# Mutating a nanobody against a Rhodobacterales Nudix hydrolase

The target is a Nudix hydrolase from Rhodobacterales, or possibly one domain of it: MAALCHRGQGDAKEYLLVTSRDTGRWIIPKGWPIRGLSSNETALQEAWEEAGVTKGRASERPIGMYTYQKRRDTGLCIPVETLVYSVSVAEVADEFPEVEERTRKWVNAADAAEMVQEPELKAILRDQ

The starting binder is a 124-residue nanobody: QVQLVESGGGLVQAGGSLRLSCAASRRSSSIRAMAWFRQAPGKEREFVAKIELSDGITTYGDSVKGRFTISRDKGKNTVYLQMDSLKPEDTAVYYCAAAPIVWEGVREALYTYWGQGTQVTVSS

Structure prediction before any mutation:
Amino acid sequence: MAALCHRGQGDAKEYLLVTSRDTGRWIIPKGWPIRGLSSNETALQEAWEEAGVTKGRASERPIGMYTYQKRRDTGLCIPVETLVYSVSVAEVADEFPEVEERTRKWVNAADAAEMVQEPELKAILRDQ
Amino acid sequence: QVQLVESGGGLVQAGGSLRLSCAASRRSSSIRAMAWFRQAPGKEREFVAKIELSDGITTYGDSVKGRFTISRDKGKNTVYLQMDSLKPEDTAVYYCAAAPIVWEGVREALYTYWGQGTQVTVSS
């Protein structure tokens, strides 16, 4: 599950990107299903762990899906399909679980679409 | 690692009052919400009350609304549950819980940290 975190309105609307831990490329917060959490709750939990989102609202239904390549220890990549949930962000913190491993950045939708690599994720951002 | 310690449980006569406390240890992660849950023998764990630590917004379960009050020490990770007009149905183990996220829901799965519980017994 992935979290498309946003804040602001209209021309000031921004989206939260983080760097991946393996290659440093720009992504949105994402992770595997968490036992006991629904998919949208998992997206909000990942937004906390990876980007410091402490208060927000995740959409009940996904707004889209994208596939990314996960590198294995052997050097092989496998495709992983990820559902995307919209997260309206009310609060972020400077201290969070992965703060030492990731950089985060708020950017407008057009810049976010250029910065991420996955075609389906670019399309989701361009529809924003 | 956050540790939560409850206190203040005991035996009380119906119509009486008790005040529970929960103290959170210092930790590296911030706590943003604290809550009370309770479990009577043979029943599921039930949400009692929640407080958001930054702004003091409270939420109550229907069975306790108007009788119980959750509060906090401002600037500390300590919360209280004032229980008034107690009924035998309030007999349960009361658990303190905490989360680093302000959840809109009240399901127990949303809470990351849990205390060991304190017994409250209300006699008729």

The target site spans helical residues Glu41, Leu44, Gln45 and Trp48, strand residues Thr54, Lys55, Arg57 and Glu91, and nearby loops, including Gly36 and Leu37. The nanobody meets it mainly through CDR3, the third binding loop. Numbering is sequential along each chain and follows no antibody scheme.

Every structure and every effect on binding described here comes from computation, not experiment. Each candidate is one mutation of the baseline, the best design so far.

## Candidate 1

Q: What does Arg107Leu do in the binder's CDR3?

A: It is predicted to weaken binding. Arg107 forms a salt bridge with target Glu41, which uncharged leucine cannot do, and the model no longer places the binder reliably.

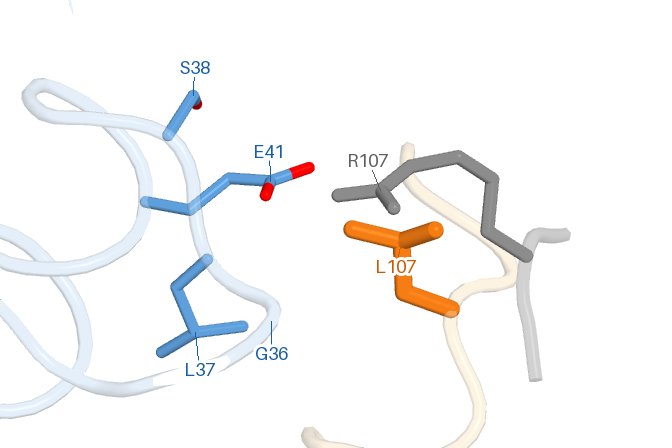
Arg107Leu near target Gly36, Leu37, Ser38 and Glu41, with the old side chain gray, the new one orange and target residues blue. In every panel, a dashed line is a polar contact in that particular model; the text goes by what most predictions agree on, which may be fewer bonds.

## Candidate 2

Q: How does Trp103His, also in CDR3, fare?

A: The calculation disfavors it. Trp103 rests against target Glu41 and Leu44. The variant's pose is uncertain, but histidine's smaller, more polar ring probably covers this helical surface less well.

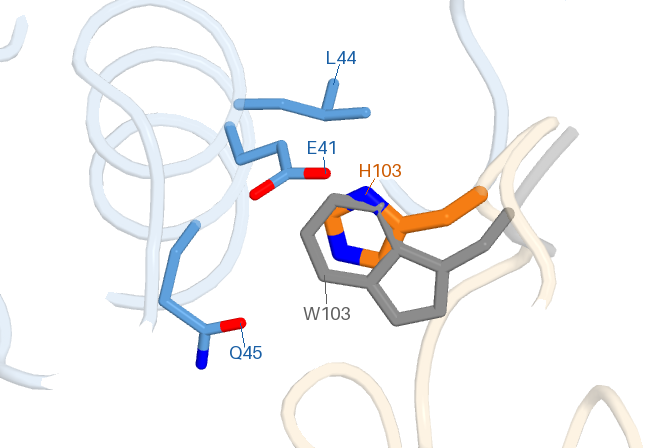
Trp103His near target Glu41, Leu44 and Gln45.

## Candidate 3

Q: What follows from reversing a charge with Arg107Glu?

A: The modelled interaction gets weaker. No dependable pose emerges, plausibly because a carboxylate would repel target Glu41 where arginine attracts it.

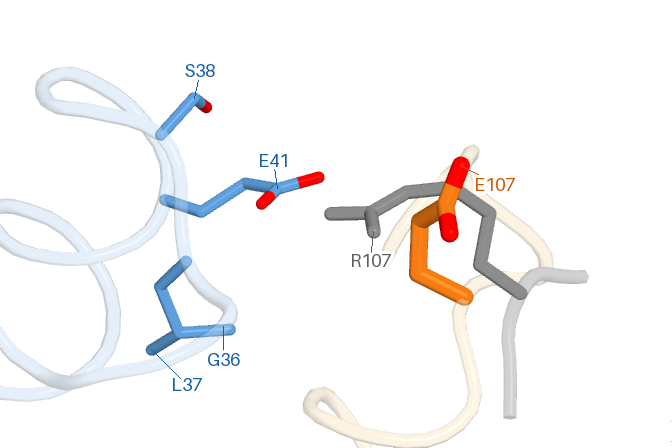
Arg107Glu near target Gly36, Leu37, Ser38 and Glu41.

## Candidate 4

Q: What is the effect of Trp103Asn?

A: It comes out behind in the prediction, with the binder's placement unresolved. Short, polar asparagine presumably cannot replace the broad ring lying on target Glu41 and Leu44.

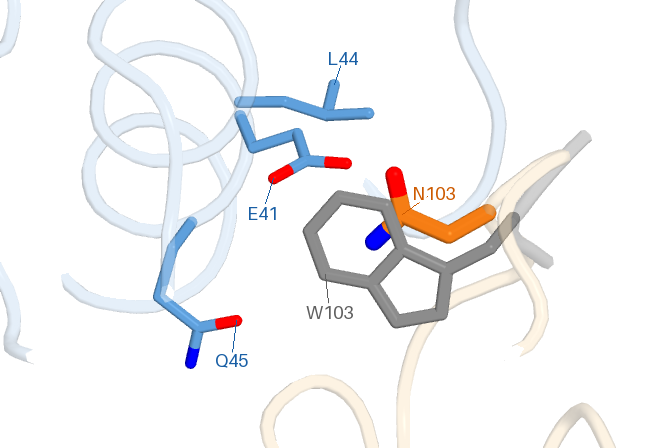
Trp103Asn near target Glu41, Leu44 and Gln45.

## Candidate 5

Q: How does a positive charge, Trp103Lys, compare?

A: It is predicted to be very harmful, and leaves no trustworthy pose. Lysine could in principle pair with target Glu41, but a thin, charged chain seems a poor substitute for tryptophan's flat surface beside Leu44.

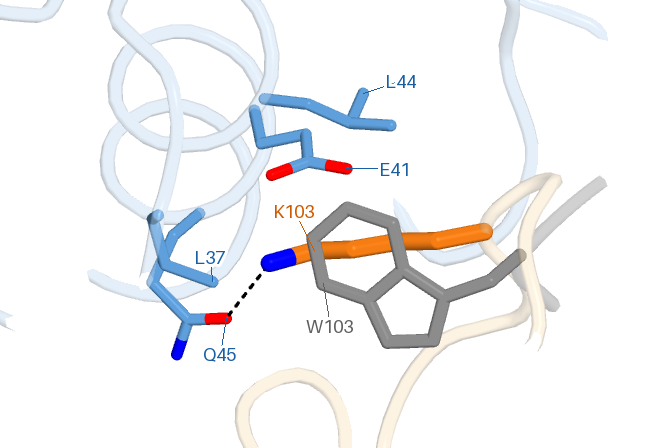
Trp103Lys near target Leu37, Glu41, Leu44 and Gln45.

## Candidate 6

Q: What happens with Arg107His?

A: This candidate is disfavored by the calculation, which cannot settle its docking. Histidine is shorter than arginine and mostly neutral, so it is unlikely to sustain the salt bridge to target Glu41.

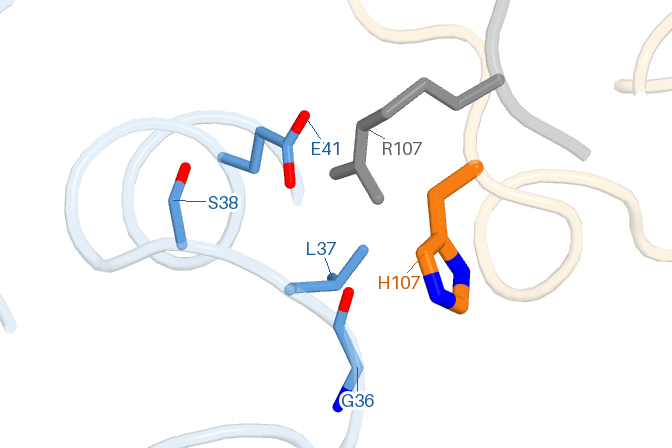
Arg107His near target Gly36, Leu37, Ser38 and Glu41.

## Candidate 7

Q: What does Ser54Arg do in the binder's CDR2?

A: It is predicted to strengthen binding. Ser54 only grazes target Glu91, whereas arginine lies against it and forms a salt bridge. Added reach and complementary charge probably explain the gain. Arg54 joins the baseline.

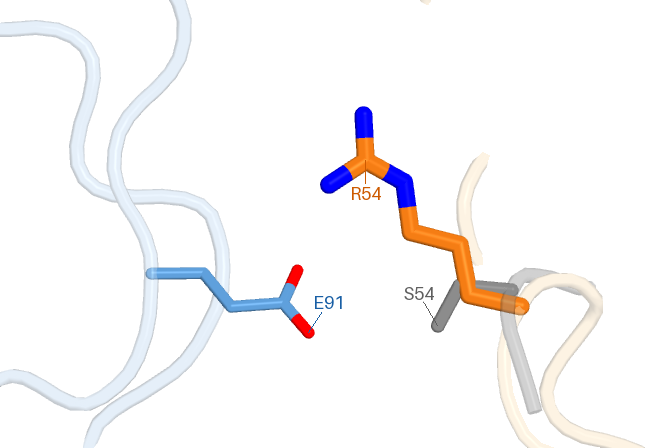
Ser54Arg near target Glu91.

## Candidate 8

Q: How does the charge-preserving Arg107Lys fare?

A: It comes out far behind in the prediction. In this baseline, Arg107 hydrogen-bonds to the backbone of target Gly36 as well as pairing with Glu41. Lysine yields no reliable pose, so positive charge alone appears insufficient in this background.

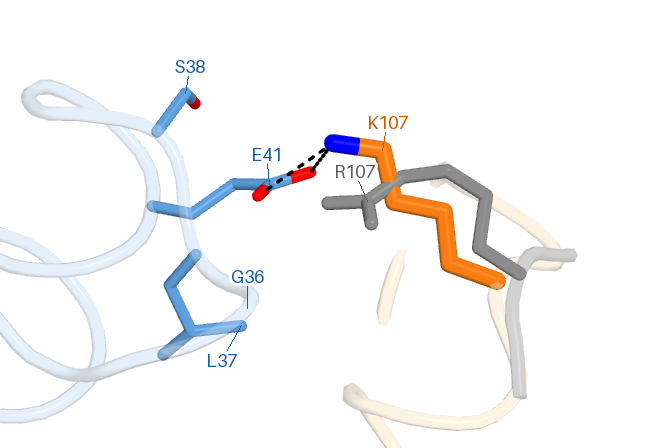
Arg107Lys near target Gly36, Leu37, Ser38 and Glu41.

## Candidate 9

Q: And Arg107Asn?

A: The modelled interaction gets much weaker, and the binder's position is in doubt. Asparagine can donate hydrogen bonds, but it lacks the charge to pair with target Glu41 and probably the reach for Gly36.

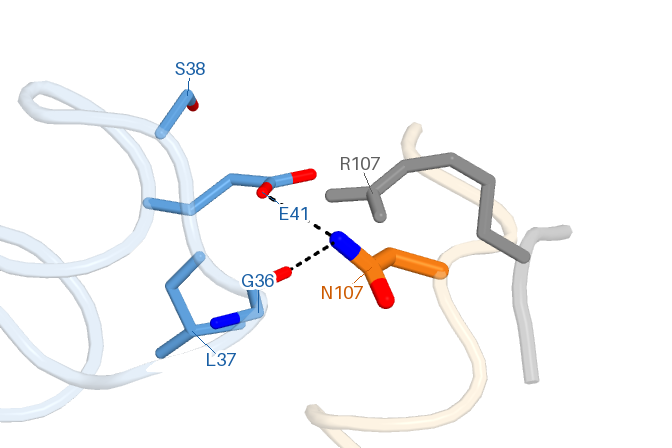
Arg107Asn near target Gly36, Leu37, Ser38 and Glu41.

## Candidate 10

Q: What comes of Ala33Glu in the binder's CDR1?

A: The calculation favors it. Neither alanine nor glutamate keeps steady contact with the target, so the contacts do not explain the gain. Glu33 is carried forward alongside Arg54.

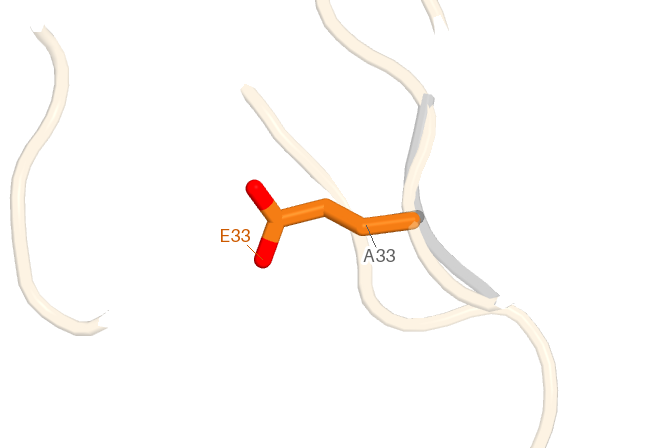
Ala33Glu, with no target residue close enough to draw.

## Candidate 11

Q: What does Arg107Lys do with Glu33 present?

A: It is predicted to be harmless, roughly matching the baseline. Lysine now preserves the salt bridge to target Glu41 and the hydrogen bond to the Gly36 backbone. The contrast with candidate 8 suggests that tolerance depends on background, though the contacts do not show how Glu33 would matter. Arg107 stays.

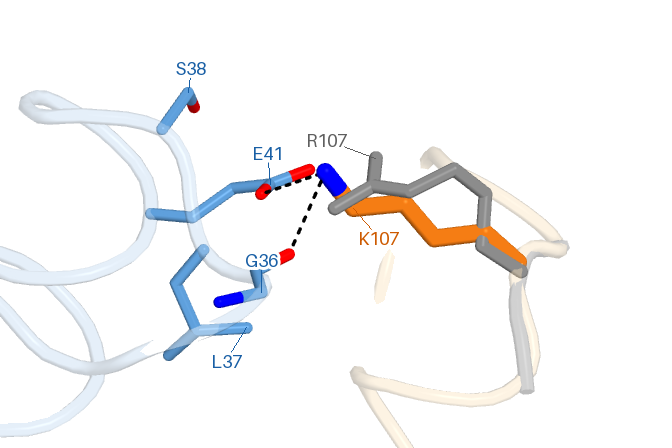
Arg107Lys near target Gly36, Leu37, Ser38 and Glu41.

## Candidate 12

Q: How does Val102Tyr in CDR3 compare?

A: It is predicted to weaken binding greatly. Like valine, tyrosine makes a backbone-to-backbone hydrogen bond with target Thr54 and leans on Lys55, so the contacts leave the loss unexplained. Compact, beta-branched valine may better suit this strand-like pairing.

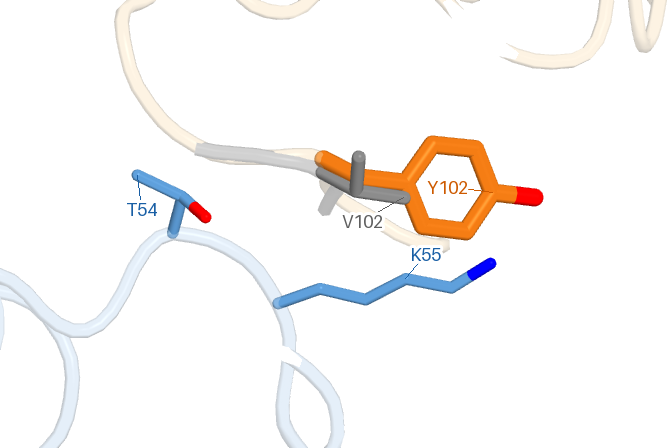
Val102Tyr near target Thr54 and Lys55.

## Candidate 13

Q: What does Arg107Leu do alongside Arg54 and Glu33?

A: The calculation strongly disfavors it and finds no convincing placement. Leucine's side chain can bond to neither target Glu41 nor the Gly36 backbone, and the accepted mutations evidently do not compensate.

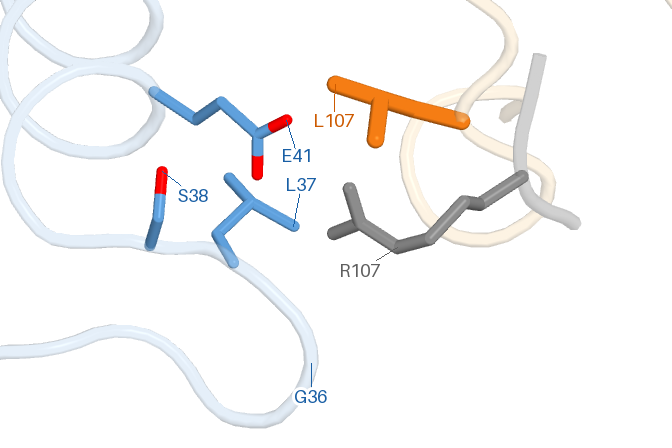
Arg107Leu laid onto the earlier design's pose, near target Gly36, Leu37, Ser38 and Glu41.

## Candidate 14

Q: What is the effect of Leu110His in CDR3?

A: It comes out ahead in the prediction. Leu110 simply touches target Glu41, while histidine keeps that contact and adds a hydrogen bond, likely a better match for a carboxylate.

Neighbors shift too. Binder Trp103 gains contact with target Gln45, and binder Ala109 with target Leu37. Arg107 settles against Glu41 but gives up its hydrogen bond to Gly36. The gain may reflect this whole rearrangement, and His110 enters the baseline.

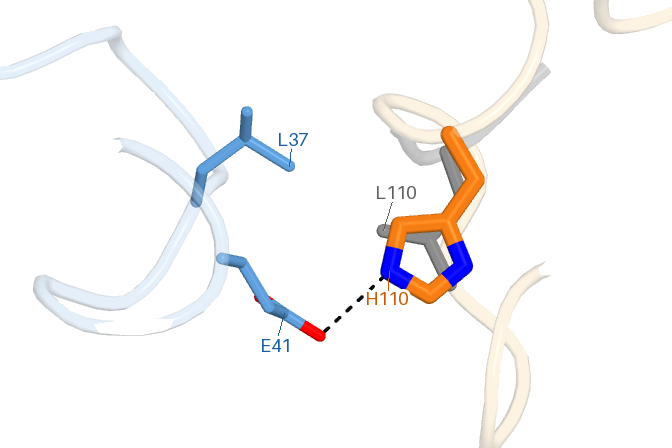
Leu110His near target Leu37 and Glu41.

## Candidate 15

Q: What follows from Arg107Tyr?

A: It is predicted to be very harmful, leaving the pose undetermined. Arg107 lies along target Glu41 and pairs with its charge. Tyrosine offers surface and a hydroxyl, but the charge apparently still matters, even with His110 bonding to the same glutamate.

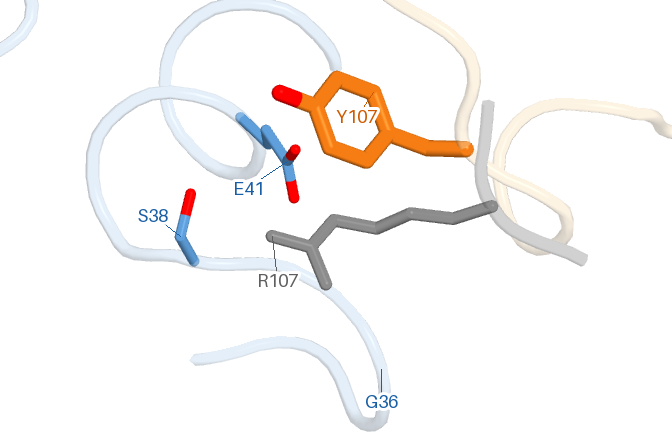
Arg107Tyr near target Gly36, Ser38 and Glu41.

## Candidate 16

Q: How does Ser28Ala in CDR1 fare?

A: The modelled interaction is essentially unchanged. Neither residue makes lasting contact with the target, which fits the hydroxyl being dispensable. The baseline keeps Ser28.

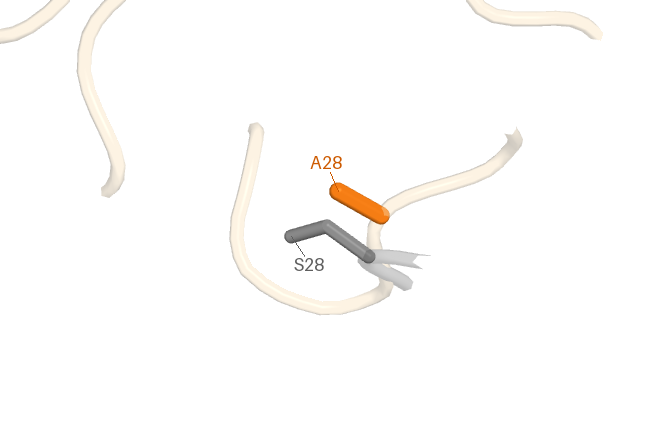
Ser28Ala, with no target residue close enough to draw.

## Candidate 17

Q: What does Pro100Val do in CDR3?

A: It comes out far behind in the prediction. Valine touches target Trp48, as proline does, but binder Ser30 loses contact with Trp48, and binder Arg32 loses its salt bridge to target Glu91. Proline's rigid ring may shape CDR3 so that CDR1 can also sit against the target.

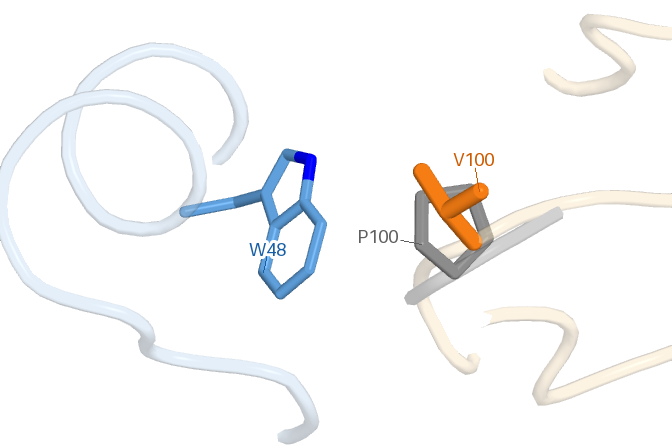
Pro100Val near target Trp48.

## The resulting design

The best design combines Ala33Glu, Ser54Arg and Leu110His: QVQLVESGGGLVQAGGSLRLSCAASRRSSSIREMAWFRQAPGKEREFVAKIELRDGITTYGDSVKGRFTISRDKGKNTVYLQMDSLKPEDTAVYYCAAAPIVWEGVREAHYTYWGQGTQVTVSS

It comes out far ahead of the start in the prediction, although confidence in its modelled interface is only moderate.

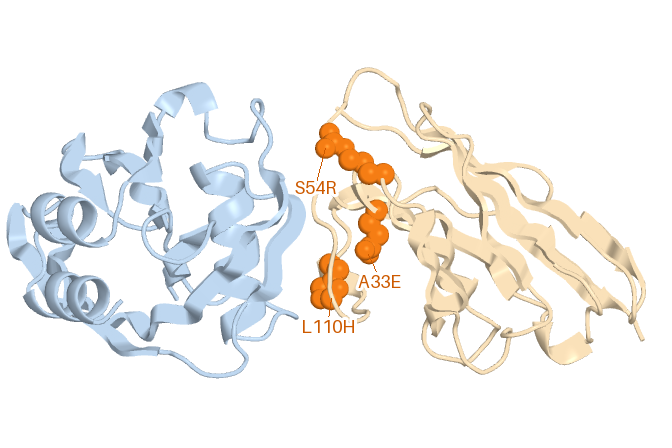
The final complex, with the target pale blue, the binder pale orange and side chains that differ from the start as orange spheres.

## What this target wants from a binder

On the target helix, the predictions favor a long, positive side chain at binder position 107 and a hydrogen-bonding histidine at 110, both facing Glu41. Arginine is the safer choice at 107, since lysine matches it in only one of two backgrounds. They also favor tryptophan's broad ring at 103, over Glu41, Leu44 and Gln45, and proline at 100, against Trp48. Binder Ile101 covers Leu44, Gln45 and Trp48, but is untested.

Along the target strands, the predictions favor compact valine at binder position 102, whose backbone pairs with Thr54, and arginine at 54, opposite Glu91. The model shows further charge matching, also untested: binder Arg32 with target Glu91, binder Glu52 and Asp55 with target Lys55, and binder Glu104 with target Arg57. Glutamate at binder position 33 is favored for reasons the contacts do not reveal.

The calculations argue against neutral or acidic residues at 107, smaller polar or charged residues at 103, bulky tyrosine at 102, and valine at 100. As those last two show, a mutation can keep its own contacts and still be predicted to weaken binding greatly.